# Side-chain replacements in an antibody Fv against NapD

The starting design was an antibody Fv modelled against the strands and neighbouring loops of the chaperone NapD from Aeromonadaceae. All structures and binding effects described here were predicted by computation, and none was measured.

Target sequence: MTEHEWHVASLVVYCRPEHMQAAMDAITRLEGVEVPVSSDQGKLVVAIEGPSKRGVVDAIDRIALLDGILSTTLIYHEFAELEAGEEQQ

Starting design: VH: EVQLVQSGAEVKKPGASVKVSCKASGYGFTDYDMHWVRQAPGQGLEWIGGILIKFDMAIYRRKFQGRVTMTADTSTSTVYMELSSLRSEDTAVYYCARYRKRAYDYWGQGTLVTVSS VL: DVQVTQSPSSLSASVGDRVTITCRSSQSLTPSSGISYLSWYLHKPGKAPQLLIYEGSNRASGVPDRFSGSGSGTDFTLTISSLQPEDFATYYCMQNYLLKYTFGQGTKVEIK

Predicted starting complex, target first:
């Protein structure tokens, strides 16, 4: 096998502040996922990378379903891969 | 025309704080991030941090964590960088730069901050 | 942390020479999209840095054709095809993979 796929994405995650530590713990257990920064107001910046596009999308969906998560928003302007998805704006 | 205009030079004593402003014009202020980069005398460019203005979230280089705060005022289209507990090695020219297309396409004119006894 | 290392640290060349500067990253900067998270800047004393190349190989607006960027993965090159007197400057690469931001150490280009 001479080629790998490698995919990246990032998002801002909004969660209830009382759930934030549990959410961060669950998020960082996901393969290829980091939380570079968080705020005490329940905002998390999440970075995801992995060998398949489906796996990255599945990680985003799993994060959105965690207890206390209010919304997720892709950071379209940081990543070329996401800019094609900005057409809704 | 895109312009980034920074506040003027500052002279500070060790232990003080400095707050540098960067006023943006010519584009949608919240559409892109603003980063701060410095150059100390005889040194290369050093990334300090960046603010995701749309989200009011900042990411800082680890060595500045706890000493730097970046904020944005959307009503004046101005970003601020505050650096506290200043040391002589913080003497540098500080630049704001617009982050677009994974690069810094526009830069402020620079603000010299001098930290001396 | 992602490390980026430029080489050489400095060089001297004559007008008309072809100059190459390399930037090596400790990890790949090119995901499957083929877009590289690497940019090149020119910096002259007393002036703000100027963007030359973004996304590995795209020339920024207003940048002369003699500047080109190439490479992918961990190895990137800035080429000045025919050095001009105004190209005296220090050149920097910068990586911005996954919300991490690192400048190379710089390459000073001196004209003989």
């Amino acid at each position: 096998m001479t080629e790998h796929e490698w995919h990246v994405a990032s998002l801002v995650v909004y969660c209830r502040p009382e759930h934030m530590q549990a959410a961060m713990d669950a998020i960082t257990r996901l393969e290829g996922v980091e939380v570079p920064v968080s705020s005490d107001q329940g905002k998390l910046v999440v970075a995801i990378e992995g060998p398949s596009k489906r796996g990255v999308v599945d990680a985003i969906d799993r994060i959105a379903l965690l207890d206390g998560i209010l919304s997720t928003t892709l950071i379209y302007h940081e990543f070329a891969e996401l800019e094609a998805g900005e057409e809704q704006q | 025309e895109v312009q980034l205009v920074q506040s003027g030079a500052e002279v500070k004593k060790p232990g003080a704080s400095v707050k540098v402003s960067c006023k943006a014009s010519g584009y949608g202020f919240t559409d892109y991030d603003m980063h701060w980069v410095r150059q100390a005398p005889g040194q290369g460019l050093e990334w300090i941090g960046g603010i995701l203005i749309k989200f009011d979230m900042a990411i800082y280089r680890r060595k500045f964590q706890g000493r730097v705060t970046m904020t944005a005022d959307t009503s004046t289209s101005t970003v601020y960088m505050e650096l506290s507990s200043l040391r002589s090695e913080d003497t540098a020219v500080y630049y704001c730069a617009r982050y677009r297309k994974r690069a810094y396409d526009y830069w402020g004119q620079g603000t010299l901050v001098t930290v001396s006894s | 942390d992602v490390q980026v290392t430029q080489s050489p640290s400095s060089l001297s060349a004559s007008v008309g020479d072809r100059v190459t500067i390399t930037c090596r990253s400790s990890q790949s900067l090119t995901p499957s999209s083929g877009i590289s998270y690497l940019s090149w800047y020119l910096h002259k004393p007393g002036k703000a840095p100027q963007l030359l190349i973004y996304e590995g190989s795209n020339r920024a607006s207003g940048v002369p054709d003699r500047f080109s960027g190439s490479g992918s993965g961990t190895d990137f090159t800035l080429t000045i095809s025919s050095l001009q007197p105004e190209d005296f400057a220090t050149y920097y690469c910068m990586q911005n993979y996954l919300l991490k931001y690192t400048f190379g150490q710089g390459t000073k280009v001196e004209i003989k």

Numbering is sequential along each chain. Binder residues carry VH or VL, and residues without a prefix belong to NapD.

In CDR-H2, VH F55 lay against V12, T73 and I75, and VH M57 against V37, S38, K43 and V45. CDR-H3 reached the stretch around E78. VL S32 in CDR-L1 paired its backbone with that of W6, while CDR-L3 covered V8, S10 and E49.

## VH M57W

VH M57W came out far behind the starting design in the prediction. The methionine had fitted against V37, S38, K43 and V45, whereas the tryptophan variant could not be placed reliably. A rigid double ring may not fit where a flexible chain did.

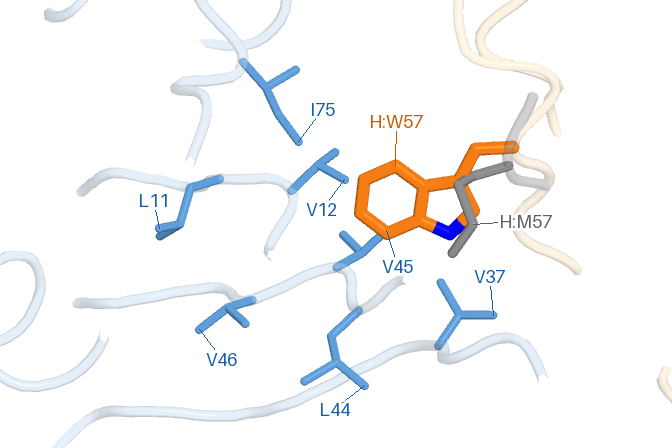
VH M57W laid onto the earlier pose near V37, L44 and V45, with the old side chain gray, the new one orange and target residues blue. Each close-up shows one of several predicted models, with close polar atoms joined by dashes; only those that persist from model to model count as bonds in the text.

## VL S32F

VL S32F was predicted to be neutral. Phenylalanine gave up the serine hydroxyl's hydrogen bond to the W6 backbone and leaned on E5 and H7, while the pairing between backbones survived. The starting design remained the baseline.

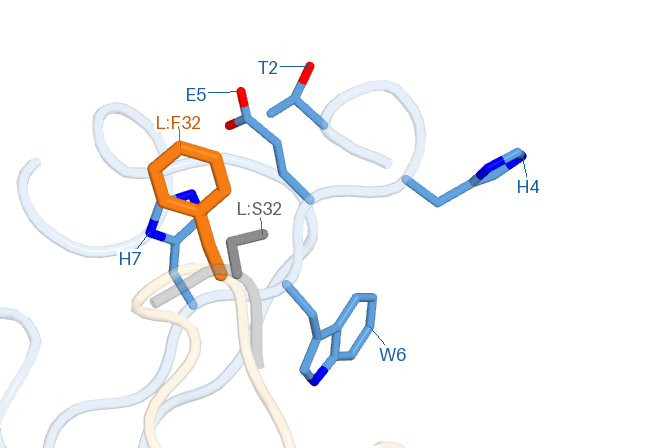
VL S32F beside E5, W6 and H7.

## VL L99F

With VL L99F, the design came out ahead in the prediction. Leucine had touched S10 and E78; phenylalanine kept both and also reached P36, V45, A47 and F79. The ring probably covered a largely nonpolar patch more fully, outweighing a lost hydrogen bond between VH Y99 and E78. This variant became the baseline.

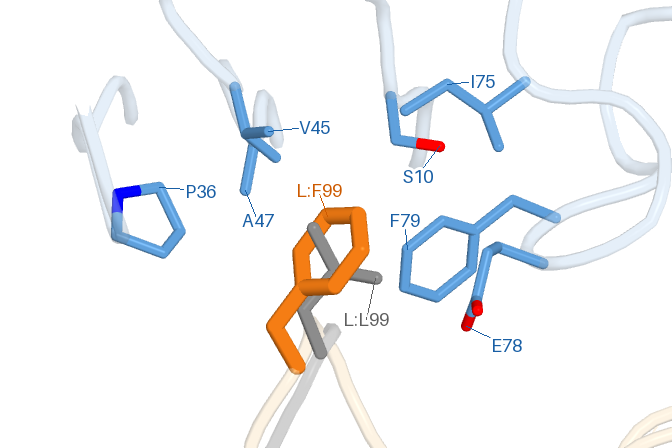
VL L99F among S10, P36, V45 and A47.

## VH R102Q and VL P31V

Together, VH R102Q and VL P31V were predicted to be beneficial. Glutamine stayed against E78, as arginine had, and added a hydrogen bond to its backbone. Valine kept proline's contact with V8 and exchanged E81 for W6. Nearby, VL Y97 settled against E49 and VL S33 lost its hydrogen bond to E81. Either the new polar bond or the nonpolar contact could have helped, and both replacements were carried forward.

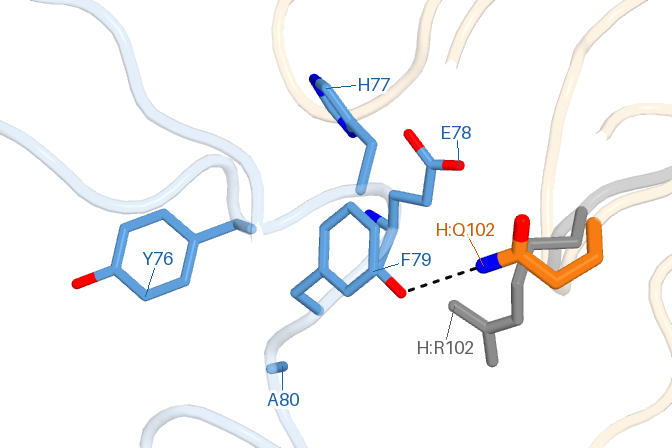
VH R102Q near Y76, H77 and E78.

## VL Y37F

The VL Y37F variant came out ahead in the prediction and became the baseline. Tyrosine had only grazed V8, E78 and F79, but phenylalanine rested on V8 and Y76. The pose shifted, bringing VH Q102 against Y76 and VL S33 against E78, and breaking the salt bridge from VL K100 to E34. Removing the hydroxyl may have let the ring sit closer to a nonpolar surface.

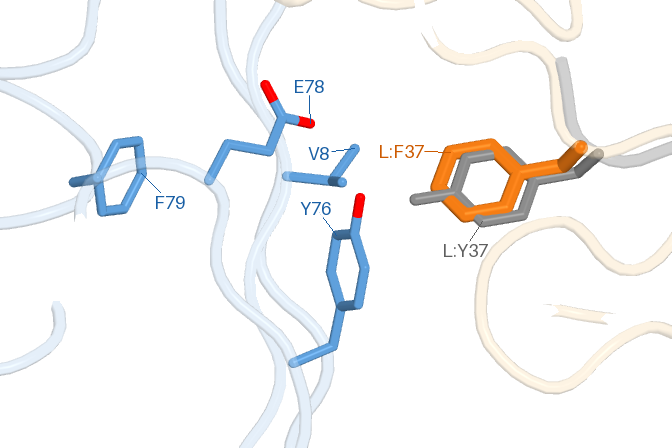
VL Y37F with V8, Y76, E78 and F79.

## VL Y97F

The same replacement in CDR-L3, VL Y97F, was predicted to be neutral and was not kept. Hydrogen bonds to W6 and E49 disappeared, while the ring stayed on V8 and E49. The ring therefore seemed to matter more than its hydroxyl.

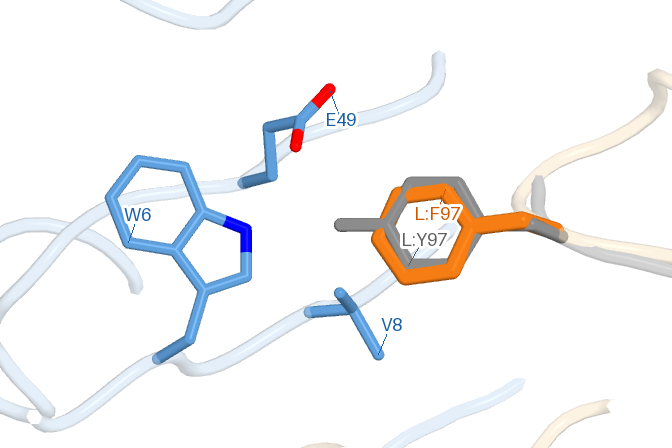
VL Y97F beside W6, V8 and E49.

## VL S32N and VL L98R

Combining VL S32N with VL L98R was predicted to be deleterious, and neither was retained. Asparagine kept the backbone pairing with W6 but traded serine's side-chain hydrogen bond for contacts with E5 and H7. Arginine lost leucine's contact with V8, formed salt bridges with E34 and E49, and hydrogen-bonded to the G32 backbone. Those bonds may not have repaid the cost of partly burying a charge, although the arginine was never tested alone.

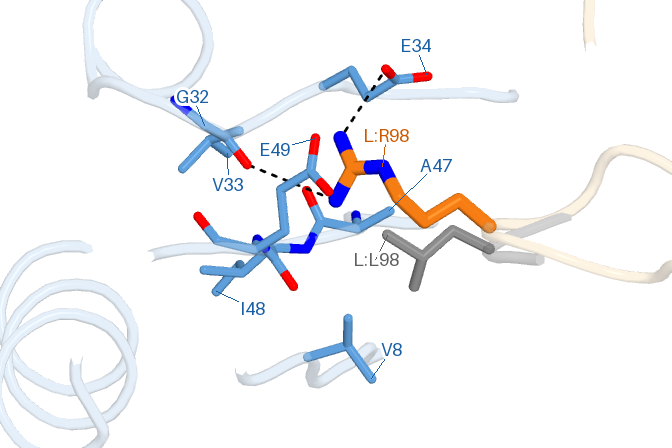
VL L98R near V8, G32, E34 and E49.

## VL V31W and VL I35Y

The variant carrying VL V31W and VL I35Y came out far behind in the prediction. Tryptophan kept valine's contacts with V8 and E78 but lost W6. Tyrosine found no lasting partner where isoleucine had brushed Y76. VL F37 also left Y76, and VL S33 no longer lay against E78. The added bulk may have disturbed CDR-L1, but the two effects could not be separated.

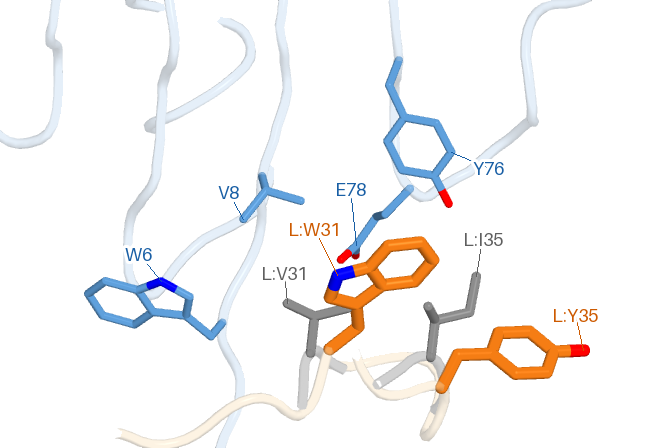
VL V31W and VL I35Y with W6, V8, Y76 and E78.

## VL V31K

On its own, VL V31K was predicted to be strongly deleterious. Valine had touched W6, V8 and E78, whereas lysine held only W6, and the return of the salt bridge between VL K100 and E34 did not compensate. A long, charged side chain appeared ill suited to a site that accommodated a compact nonpolar one.

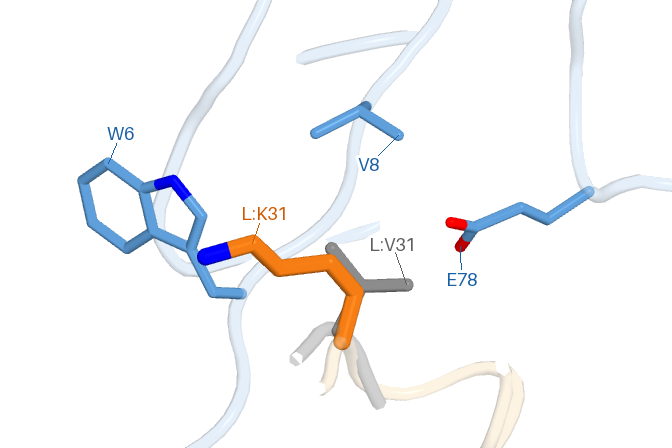
VL V31K beside W6, V8 and E78.

## VL I35L

VL I35L came out level with the baseline in the prediction. Both isomers only skimmed Y76, which suggested a peripheral position, and VL S33 lost its close fit against E78 at no evident cost. Isoleucine stayed.

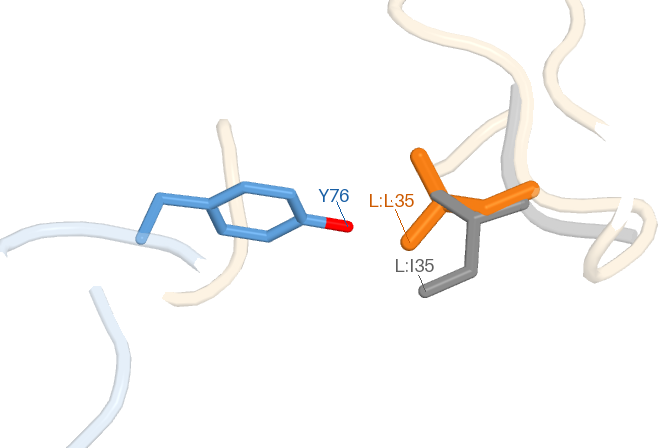
VL I35L near Y76.

## VH F55Y

Adding a hydroxyl through VH F55Y was predicted to be neutral. Tyrosine kept the contact with V12 and the backbone hydrogen bond with K43, but lost T73. Either aromatic ring seemed acceptable, and the baseline kept phenylalanine.

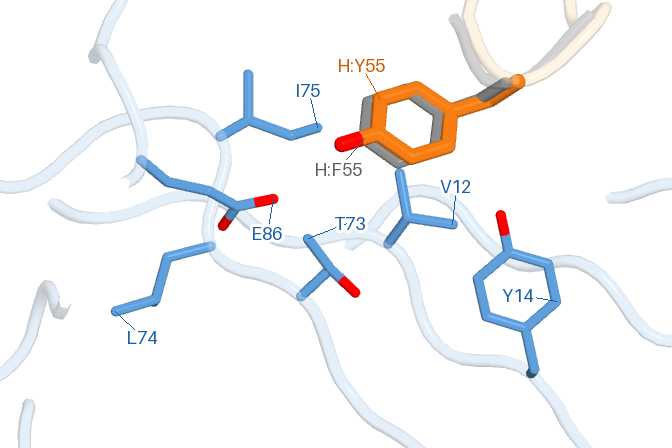
VH F55Y near V12, T73 and I75.

## VH L52M

For VH L52M, the predicted effect was neutral. Leucine had lain at the fringe of V45 and I75, and methionine made firmer contact with V45. That single contact apparently added little, and the replacement was not carried forward.

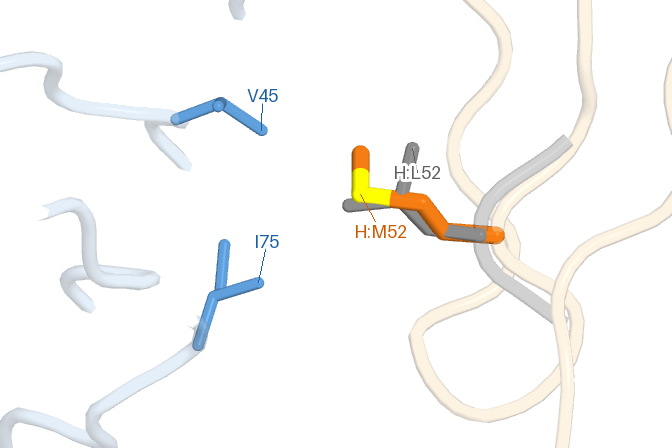
VH L52M beside V45 and I75.

## VL S33R

The prediction put VL S33R about even with the baseline, so serine remained. Arginine lay along E78 and E81 but lost serine's hydrogen bond to E78. Despite its complementary charge, it formed no salt bridge with either glutamate.

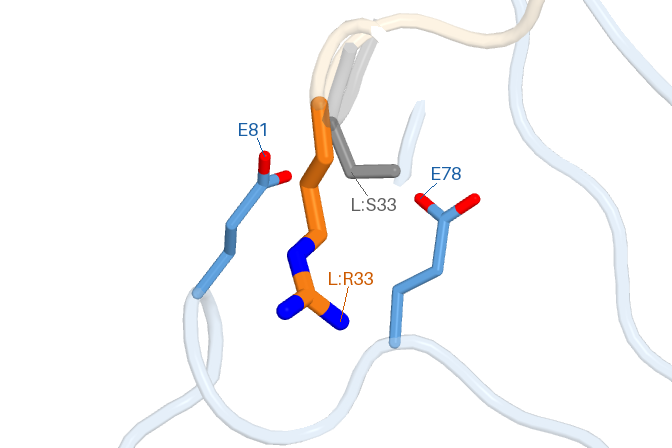
VL S33R with E78 and E81.

## VH F55L

VH F55L came out behind in the prediction. Leucine kept V12 and the backbone bond with K43 while losing T73, just as the neutral tyrosine had, so that loss alone could not explain the result. Here, however, VH M57 also left L44 and VH Q102 left Y76. An aromatic ring may have helped seat the wider interface.

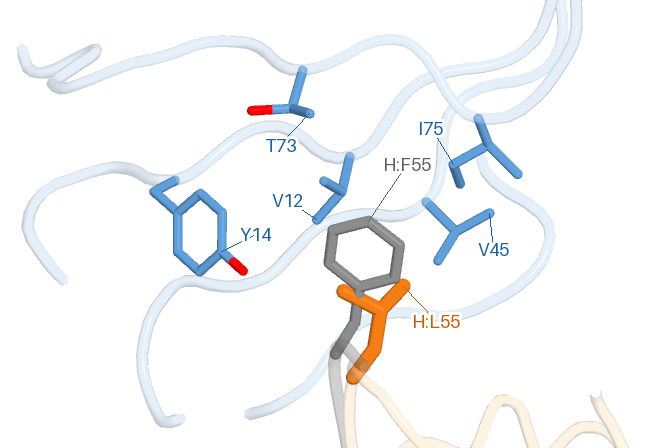
VH F55L near V12, V45, T73 and I75.

## VL S32H

VL S32H was predicted to be neutral and left the baseline unchanged. Like phenylalanine, histidine lost serine's side-chain hydrogen bond, touched E5 and H7, and preserved the backbone pairing with W6. This position seemed to work chiefly through its main chain.

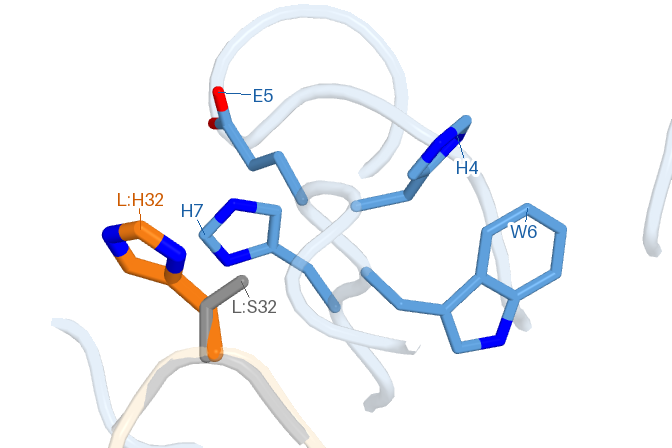
VL S32H beside E5, W6 and H7.

## VH M57Q

The VH M57Q variant fell far behind in the prediction. Methionine had spanned V37, S38, K43, L44 and V45, and with glutamine no dependable arrangement of the complex emerged. Since the two are similar in length, the polar amide was probably a poor match for this largely nonpolar surface.

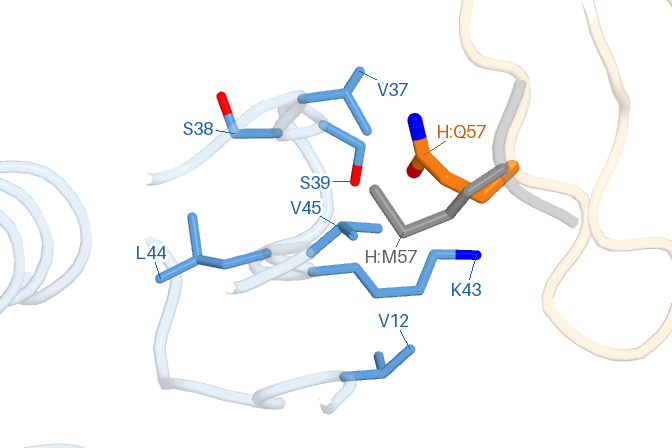
VH M57Q laid onto the earlier pose near V37, S38, K43, L44 and V45.

## VH R102Q with VL P31V, Y37F and L99F

The best design overall combined these four replacements. It came out far ahead of the start in the prediction, with a confidently modelled interface.

Final design: VH: EVQLVQSGAEVKKPGASVKVSCKASGYGFTDYDMHWVRQAPGQGLEWIGGILIKFDMAIYRRKFQGRVTMTADTSTSTVYMELSSLRSEDTAVYYCARYRKQAYDYWGQGTLVTVSS VL: DVQVTQSPSSLSASVGDRVTITCRSSQSLTVSSGISFLSWYLHKPGKAPQLLIYEGSNRASGVPDRFSGSGSGTDFTLTISSLQPEDFATYYCMQNYLFKYTFGQGTKVEIK

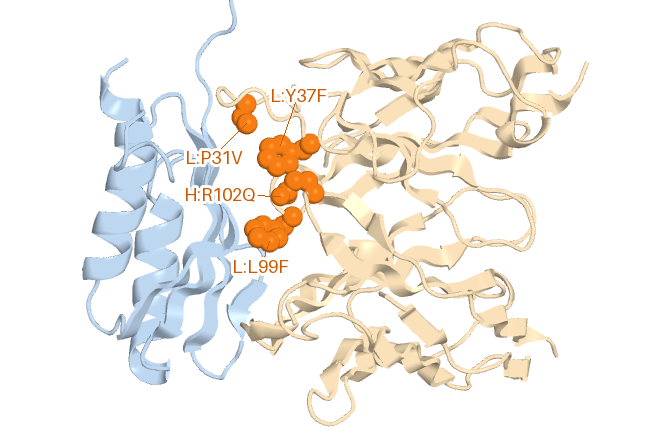
The whole final complex, with NapD pale blue, the Fv pale orange and the side chains that differ from the start as orange spheres.

## What NapD wanted from a binder

The predictions favored nonpolar side chains sized to the exposed face of NapD's strands. In CDR-H2, that meant a flexible methionine at VH 57 against V37 and V45, and an aromatic ring at VH 55 over V12. In the light chain, it meant phenylalanine at VL 99 over P36, V45 and A47, phenylalanine at VL 37 against V8 and Y76, and a compact valine at VL 31 beside W6 and V8.

A ring at VL 97, leucine at VL 98 and the backbone pairing of VL 32 with W6 accompanied these contacts. VH Q102 lay against Y76, though its own contribution was never isolated. VL 33, VL 35 and VH 52 tolerated the single replacements tried.

The predictions disfavored a bulky or polar residue at VH 57, leucine at VH 55, lysine at VL 31, and large aromatics at VL 31 and VL 35 together. Variants that gained salt bridges never came out ahead, so nonpolar fit appeared a better guide than matching NapD's acidic residues.